Biochemist: This site on UPF0212 protein FQU85_11945, from Halobacteria, mixes acidic side chains with nonpolar patches across a helix, strands and loops. How does a nanobody cover the greasy parts without stranding polar groups away from water?

The target: MDRRVVLEAAVPVYDVDTADEAVRIAIAKTGDSLNPDLNYVDIGPATRECPNCGEPENAAFVAADEGLVALELELTVYNVERDEHAARIARSELGRHLADVPLAVLDVADA

The starting nanobody: QVQLQESGGGLVQAGGSLRLSCAASGTISSFWLMGWYRQAPGKEREFVATIFRNGYTLYADSVKGRFTISRDNAKNTVYLQMNSLKPEDTAVYYCAVGTRSFARPDYWGQGTQVTVSS

Here is the predicted structure of the unmutated complex.
């Protein structure tokens, strides 16, 4: 069975002034790290709600020319038996290309 | 594959507003990102705004607070509401869409002229 896996990546960026700039750079940097081997991975800004107020949070925090950007990475893992297998495969493949980037599996669903 | 049709460009006085629309048609009906770029004479094409399928928006610093991007996924249409227009906003505006979430679109429109007179 094929599984759709969603992960969050915490990507640092440097020499940035704004959150929007940081997000654009993080997406480009991540795409460069994943290509060409993982060119099928969808990369976008993470969407989160503030736990205190429920409003959407920015994907990036920027201070002193540096930023930390939360990205969502989505991919399909083919021919796996269980969700745990899909998650391990996805984390391992992405981790191999994204050294120094913390990754967390957020969701696994039928593709 | 994908055809992009921009509309809504024109001549407007500084301080005025325009709303651009871009409808996507063809064999691809789902886009990870949709956005707008612009190119003024003698300049390189520059990023204006992008909206992702999940609704997250990005803006160039020069337009943030004045421009609003939105999309209608059912119609495969992206909009750019441009308020408080300045002469510096004068450019050909290009609609762009991507099926993958790289910072680079896969398909581009023909462009629509926006001219802001002082």
């Amino acid at each position: 069975m094929d599984r759709r896996v969603v992960l969050e990546a915490a990507v640092p960026v440097y020499d940035v002034d704004t959150a929007d700039e940081a997000v654009r750079i993080a997406i480009a940097k991540t795409g460069d790290s994943l290509n060409p081997d993982l060119n099928y991975v969808d990369i976008g800004p993470a969407t989160r709600e503030c736990p205190n107020c429920g409003e959407p949070e920015n994907a990036a925090f920027v201070a002193a020319d540096e930023g930390l950007v939360a990205l969502e990475l989505e991919l399909t893992v083919y021919n796996v038996e269980r969700d745990e297998h899909a998650a391990r495969i996805a984390r391992s493949e992405l981790g191999r290309h994204l050294a120094d980037v913390p990754l967390a599996v957020l969701d696994v669903a039928d593709a | 594959q994908v055809q992009l049709q921009e509309s809504g460009g024109g001549l407007v006085q500084a301080g005025g507003s325009l709303r651009l629309s871009c409808a996507a048609s063809g064999t691809i009906s789902s886009f990870w990102l949709m956005g707008w770029y612009r190119q003024a004479p003698g300049k390189e094409r520059e990023f204006v705004a992008t909206i992702f399928r999940n609704g997250y928006t990005l803006y160039a610093d020069s337009v943030k607070g004045r421009f609003t991007i939105s999309r209608d996924n059912a119609k495969n249409t992206v909009y750019l509401q441009m308020n408080s227009l300045k002469p510096e906003d004068t450019a050909v505006y290009y609609c762009a869409v991507g099926t993958r979430s790289f910072a680079r679109p896969d398909y581009w429109g023909q462009g629509t002229q926006v001219t802001v007179s002082s």

Structural biologist: We can compare mutants with the current lead, initially that nanobody, numbering each chain sequentially. All structures and outcomes here are computed, so they are plausible but untested. Substitutions are always in the binder.

Biochemist: Take Ser101→Asn in CDR3. The serine lies against target Asp42 and Ile43, hydrogen bonding to the latter's backbone.

Structural biologist: Predicted binding is essentially unchanged, so the lead stays. Asparagine bonds to target Val41's backbone instead and reaches Asn39, but binder Asp61 and Arg100 lose hydrogen bonds. The gains and losses may cancel.

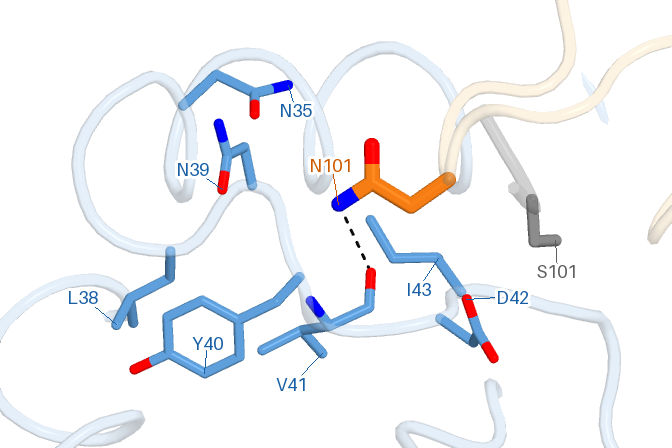
Ser101→Asn near target Asn39, Val41, Asp42 and Ile43, with the old side chain gray, the new one orange and target residues blue. Here and below, any dashes link polar atoms that lie close in one sampled model; the text counts only contacts that most of the models share.

Biochemist: What about Trp32→Asn in CDR1? Tryptophan also touches target Asp42 and Ile43 and bonds to Ile43's backbone.

Structural biologist: The mutant performs about equally in silico and is not adopted. Asparagine loses the packing but keeps that bond, which may matter more than the ring.

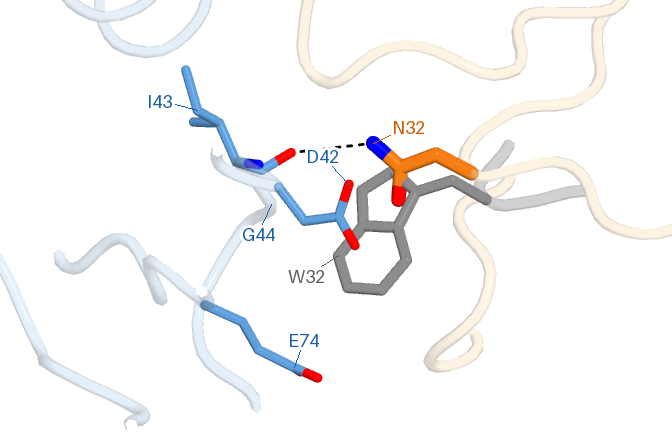
Trp32→Asn beside target Asp42, Ile43 and Gly44.

Biochemist: And Ser101→Met, at the serine bonded to target Ile43?

Structural biologist: Predicted binding is greatly reduced, with no reliable docking. Methionine cannot replace the hydroxyl's hydrogen bond, and its length may crowd the strand.

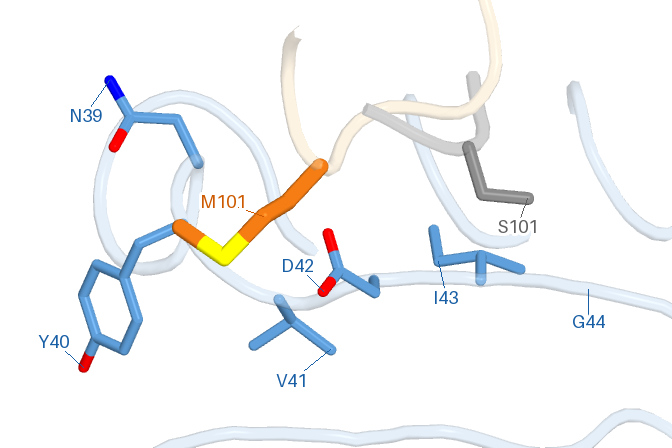
Ser101→Met overlaid on the lead's pose, near target Val41, Asp42 and Ile43.

Biochemist: Consider Phe52→Trp with Phe102→Arg. Phe52 in CDR2 contacts target Ile27 and Pro45; Phe102 contacts target Gly31, Asn35 and Asn39.

Structural biologist: The pair badly underperforms in silico. No trustworthy complex emerges, and neither substitution can be blamed individually.

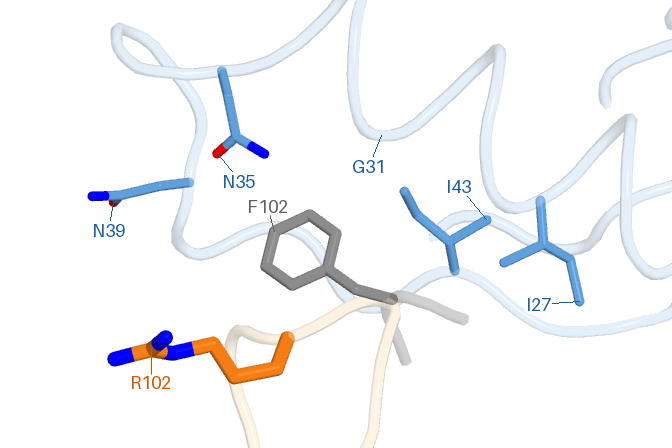
Phe102→Arg overlaid on the lead's pose, near target Gly31, Asn35 and Asn39.

Biochemist: How about Ser101→Val with Phe102→Ser, changing the residues against target Ile43 and Asn35, respectively?

Structural biologist: Predicted binding is much weaker, and the placement is uncertain. Losing a hydrogen bond at 101, an aromatic surface at 102, or both could be responsible.

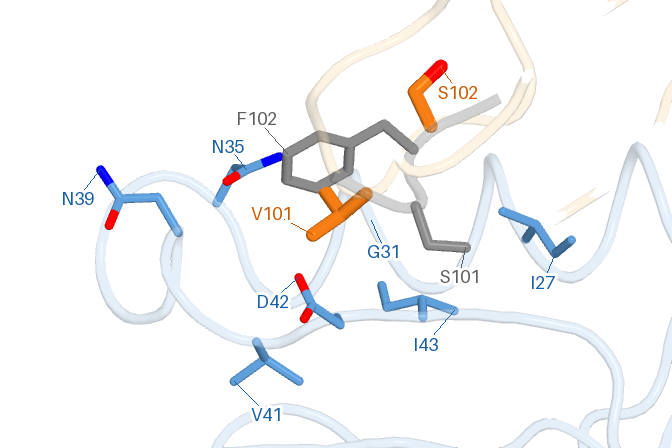
Ser101→Val and Phe102→Ser near target Gly31, Asn35, Asp42 and Ile43.

Biochemist: What does Leu58→Ile do? This CDR2 leucine rests on the target helix at Asp20, Val23 and Arg24.

Structural biologist: Predicted binding is improved, making this the current lead. Isoleucine touches the same residues, while binder Tyr56 gains contact with target Val23 and binder Arg100 loses its bond to Asn39. Branching nearer the backbone may fit the helix more snugly.

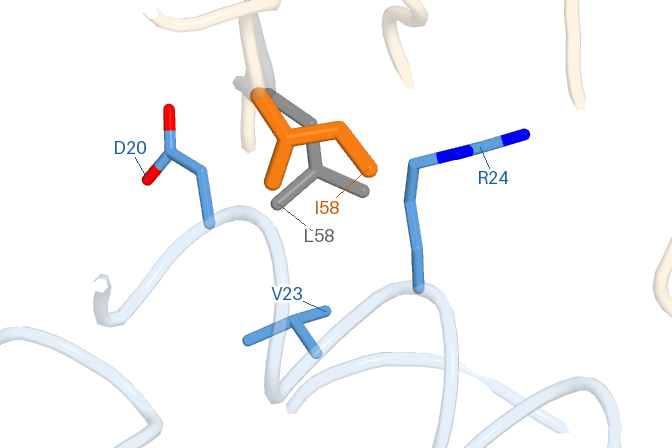
Leu58→Ile against target Asp20, Val23 and Arg24.

Biochemist: Next door, Tyr59 bonds to target Asp20 through its own backbone. What happens with Tyr59→Met?

Structural biologist: The mutant falls far behind in silico, without a dependable pose. Methionine has the same backbone, so that contact does not explain the loss.

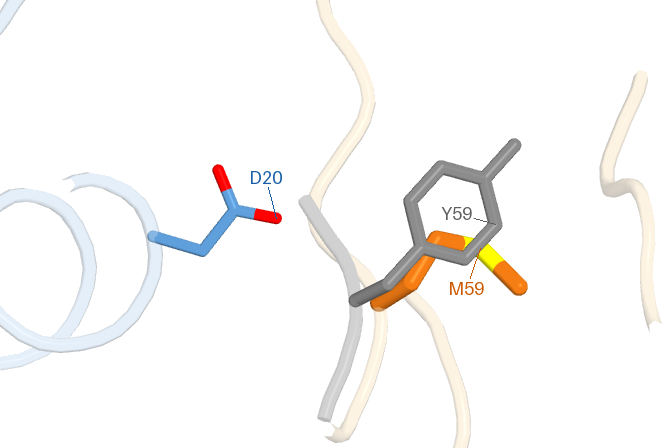
Tyr59→Met near target Asp20.

Biochemist: And Tyr59→Trp, beside the same target Asp20?

Structural biologist: Again, predicted binding is greatly reduced and the docking unresolved. Aromaticity alone is insufficient; perhaps tyrosine's particular shape supports this stretch of the nanobody.

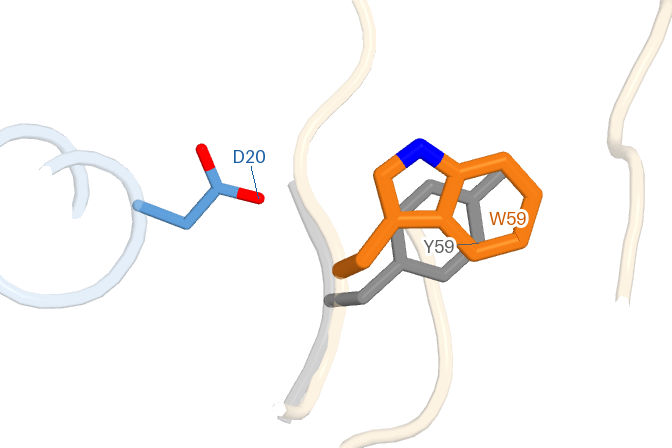
Tyr59→Trp near target Asp20.

Biochemist: In the current lead, CDR3's Ala103 touches target Ile27. What about Ala103→Trp?

Structural biologist: Predicted binding is weaker. Tryptophan contacts both Ile27 and Ala28, so extra contact is no guarantee. Its broad ring may sit awkwardly in this version of the loop.

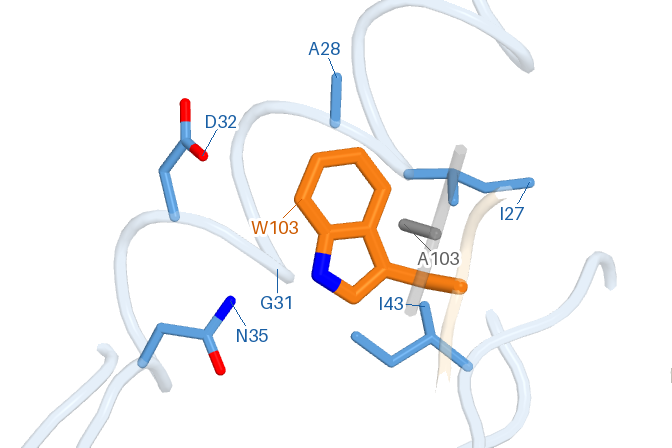
Ala103→Trp near target Ile27, Ala28, Gly31 and Asp32.

Biochemist: Now combine Tyr56→Ile, Tyr59→Arg and Arg104→Glu. Tyr56 contacts target Val23, Pro45 and Ala59, bonding to Ala59's backbone. Tyr59 bonds to target Asp20, and Arg104 forms a salt bridge with target Asp32.

Structural biologist: This mutant underperforms severely in silico and finds no convincing pose. It removes Tyr56's hydroxyl, disturbs the sensitive position 59 and puts a negative charge near Asp32. Any of these could contribute.

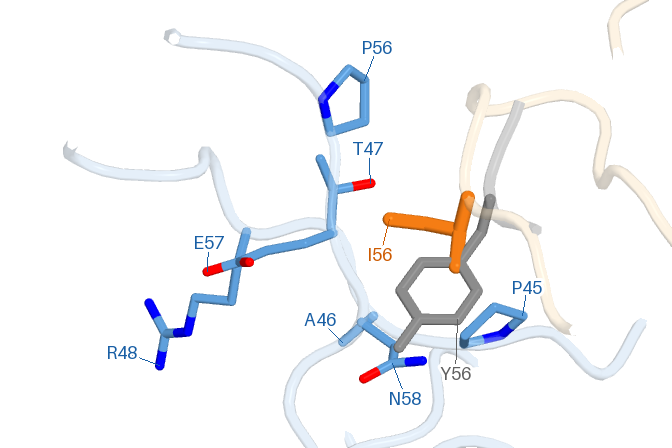
Tyr56→Ile near target Pro45, Thr47 and Asn58.

Biochemist: What about Ser101→Gly with Ala103→Gly? In this lead, the serine bonds to target Asn39's backbone, and the alanine touches target Ile27.

Structural biologist: The pair outperforms the lead in silico and replaces it. Gly101's backbone hydrogen bonds to target Asp42 and to Ile43's backbone, while Gly103 only grazes Ile27. Added flexibility may let the loop settle against the strand, though the credit cannot be divided.

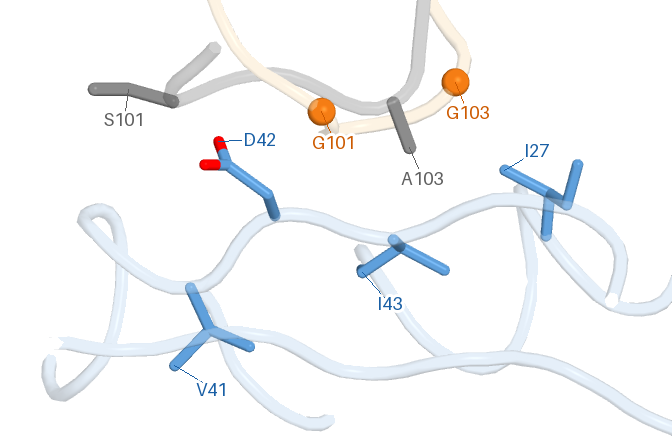
Ser101→Gly and Ala103→Gly near target Ile27, Asp42 and Ile43, with the old binder overlaid on the new pose.

Biochemist: Then take Phe52→Trp, Arg100→Asn and Gly103→Tyr. Phe52 contacts target Ile27 and Pro45, and Gly103 brushes Ile27. Arg100 touches target Tyr40, bonds to the backbones of Asn39 and Tyr40, and pairs with Asp42.

Structural biologist: Predicted binding is stronger, and all three enter the current lead. Trp52 adds target Gly44. Tyr103 spreads over target Ile27, Ala28, Gly31 and Ile43 and hydrogen bonds to Asp32. Asn100 merely touches Asp42, and Gly101 loses its bond to Ile43. The aromatic gains plausibly outweigh those losses, but no substitution is isolated. Trp52 is evidently tolerated in this setting.

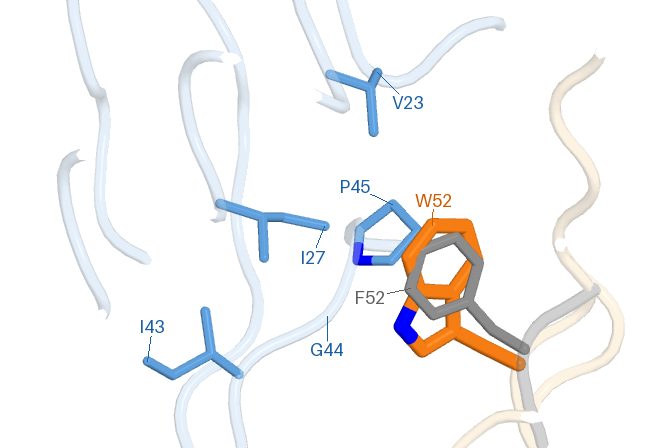
Phe52→Trp near target Ile27, Gly44 and Pro45.

Biochemist: How does Gly101→Asp fare with Tyr103→Phe? The glycine bonds to target Asp42; the tyrosine covers the helix and bonds to target Asp32.

Structural biologist: Predicted binding drops sharply, with no credible arrangement. Aspartate may repel Asp42, and phenylalanine lacks the hydroxyl for Asp32. Either could be costly.

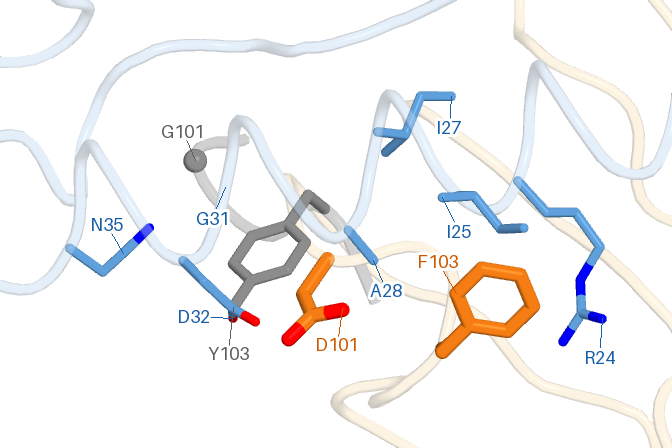
Tyr103→Phe and Gly101→Asp overlaid on the lead's pose, with target Ile27, Ala28, Gly31 and Asp32.

Biochemist: And Tyr103→Leu alone, at that same contact with the target helix and Asp32?

Structural biologist: Predicted binding is far weaker. Leucine touches target Arg24 instead, binder Phe102 moves onto target Gly31, Asn35 and Ile43, and binder Arg104 loses its salt bridge. Tyrosine's ring and hydroxyl together seem to hold the loop in place.

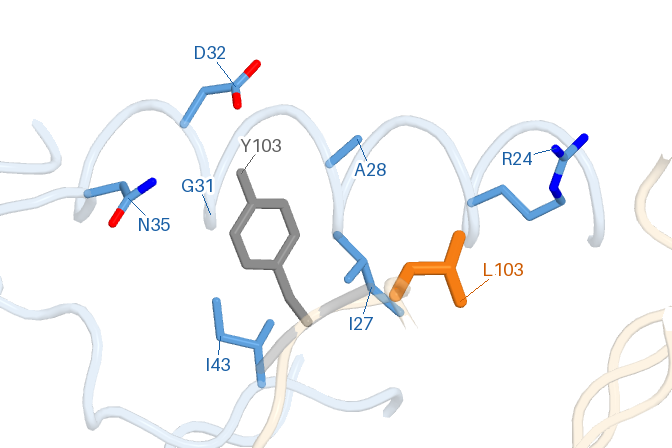
Tyr103→Leu near target Arg24, Ile27, Ala28 and Asp32.

Biochemist: What about Gly101→Asn, where the backbone bonds to target Asp42?

Structural biologist: It underperforms by a wide margin in silico. Asparagine keeps that bond and adds others to the backbones of target Leu38, Asn39 and Val41, although binder Asn100 leaves Asp42. The contacts hardly explain this. Asparagine matched serine in the original loop, so the remodelled loop may depend on glycine's flexibility.

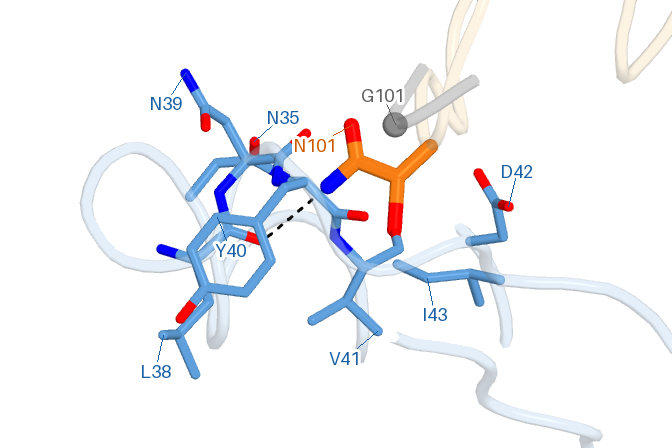
Gly101→Asn near target Leu38, Asn39, Val41 and Asp42.

Biochemist: In CDR2, Asn54 bonds to target Pro45's backbone and touches Thr47. What does Asn54→Gly do?

Structural biologist: Predicted binding is greatly reduced. Glycine makes no lasting contact, and binder Tyr56 also loses target Thr47. The amide probably pins this loop to the target.

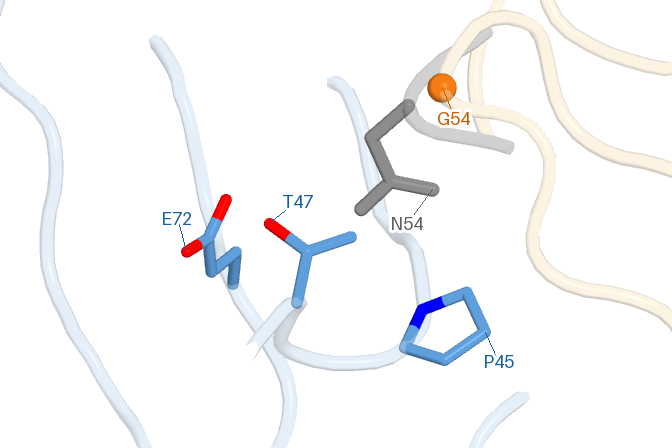
Asn54→Gly near target Pro45, Thr47 and Glu72.

Biochemist: And Trp52→Ala, at the ring lying on target Ile27, Gly44 and Pro45?

Structural biologist: Much weaker binding is predicted, with no settled pose. A methyl group probably cannot span the nonpolar surface between helix and strand.

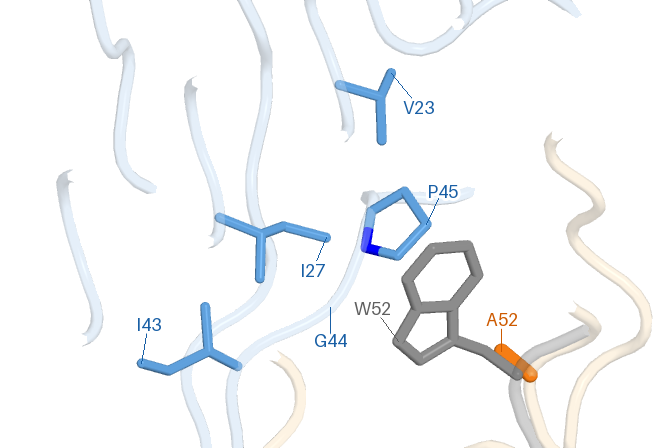
Trp52→Ala overlaid on the lead's pose, near target Ile27, Gly44 and Pro45.

Biochemist: What about Phe102→Lys? By now, this phenylalanine has no persistent target contact.

Structural biologist: The mutant outperforms in silico and becomes the current lead. Lysine has no persistent contact either, though binder Tyr103 gains target Asn35 and binder Trp32 loses Gly44. An exposed positive charge may suit this acidic target. The earlier mutant with Arg102 fared badly, but it carried another substitution and replaced a ring that still touched the target.

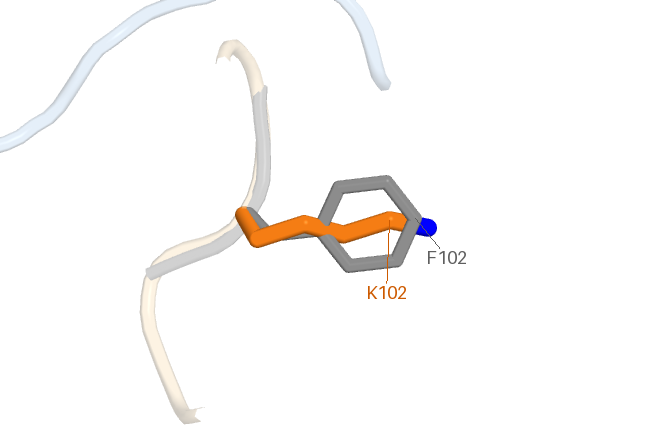
Phe102→Lys, with no target residue close enough to draw.

Biochemist: Which design is best overall?

Structural biologist: That one, carrying Trp52, Ile58, Asn100, Gly101, Lys102 and Tyr103. Its predicted binding is far stronger than the starting nanobody's, and its interface is modelled with confidence.

Its sequence: QVQLQESGGGLVQAGGSLRLSCAASGTISSFWLMGWYRQAPGKEREFVATIWRNGYTIYADSVKGRFTISRDNAKNTVYLQMNSLKPEDTAVYYCAVGTNGKYRPDYWGQGTQVTVSS

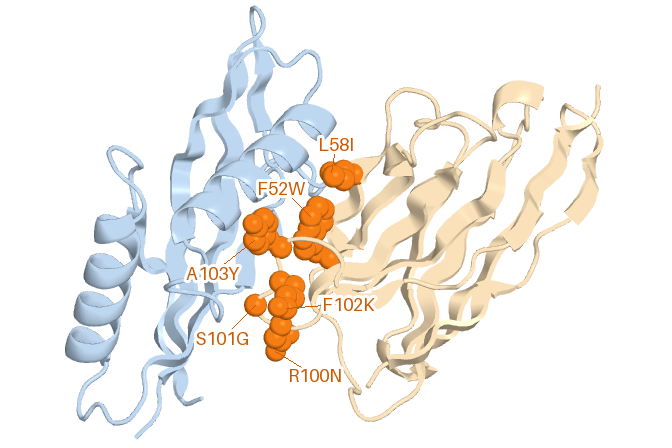
The final complex, with the target pale blue, the binder pale orange and side chains differing from the start as orange spheres.

Biochemist: So what does this target want from a binder?

Structural biologist: The predictions favor nonpolar cover edged with hydrogen bonds. In CDR2, that means a large aromatic at 52 over target Ile27 and Pro45, isoleucine at 58 against the helix, Asn54 and Tyr56 bonding to target backbone, and tyrosine retained at 59. Position 32 bonds to target Ile43 with either tryptophan or asparagine.

In CDR3, they favor glycine at 101 beside target Asp42, lysine at 102 once that position is off the interface, and tyrosine at 103 lying along the helix. Tyr103 and binder Arg104 both engage target Asp32, while binder Lys64 pairs with target Asp20.

They argue against stripping the side chains at 52 or 54, replacing Tyr59, enlarging Gly101 or making 103 purely nonpolar. Acidic residues facing the target's aspartates also look risky, although those appear only in combined mutants.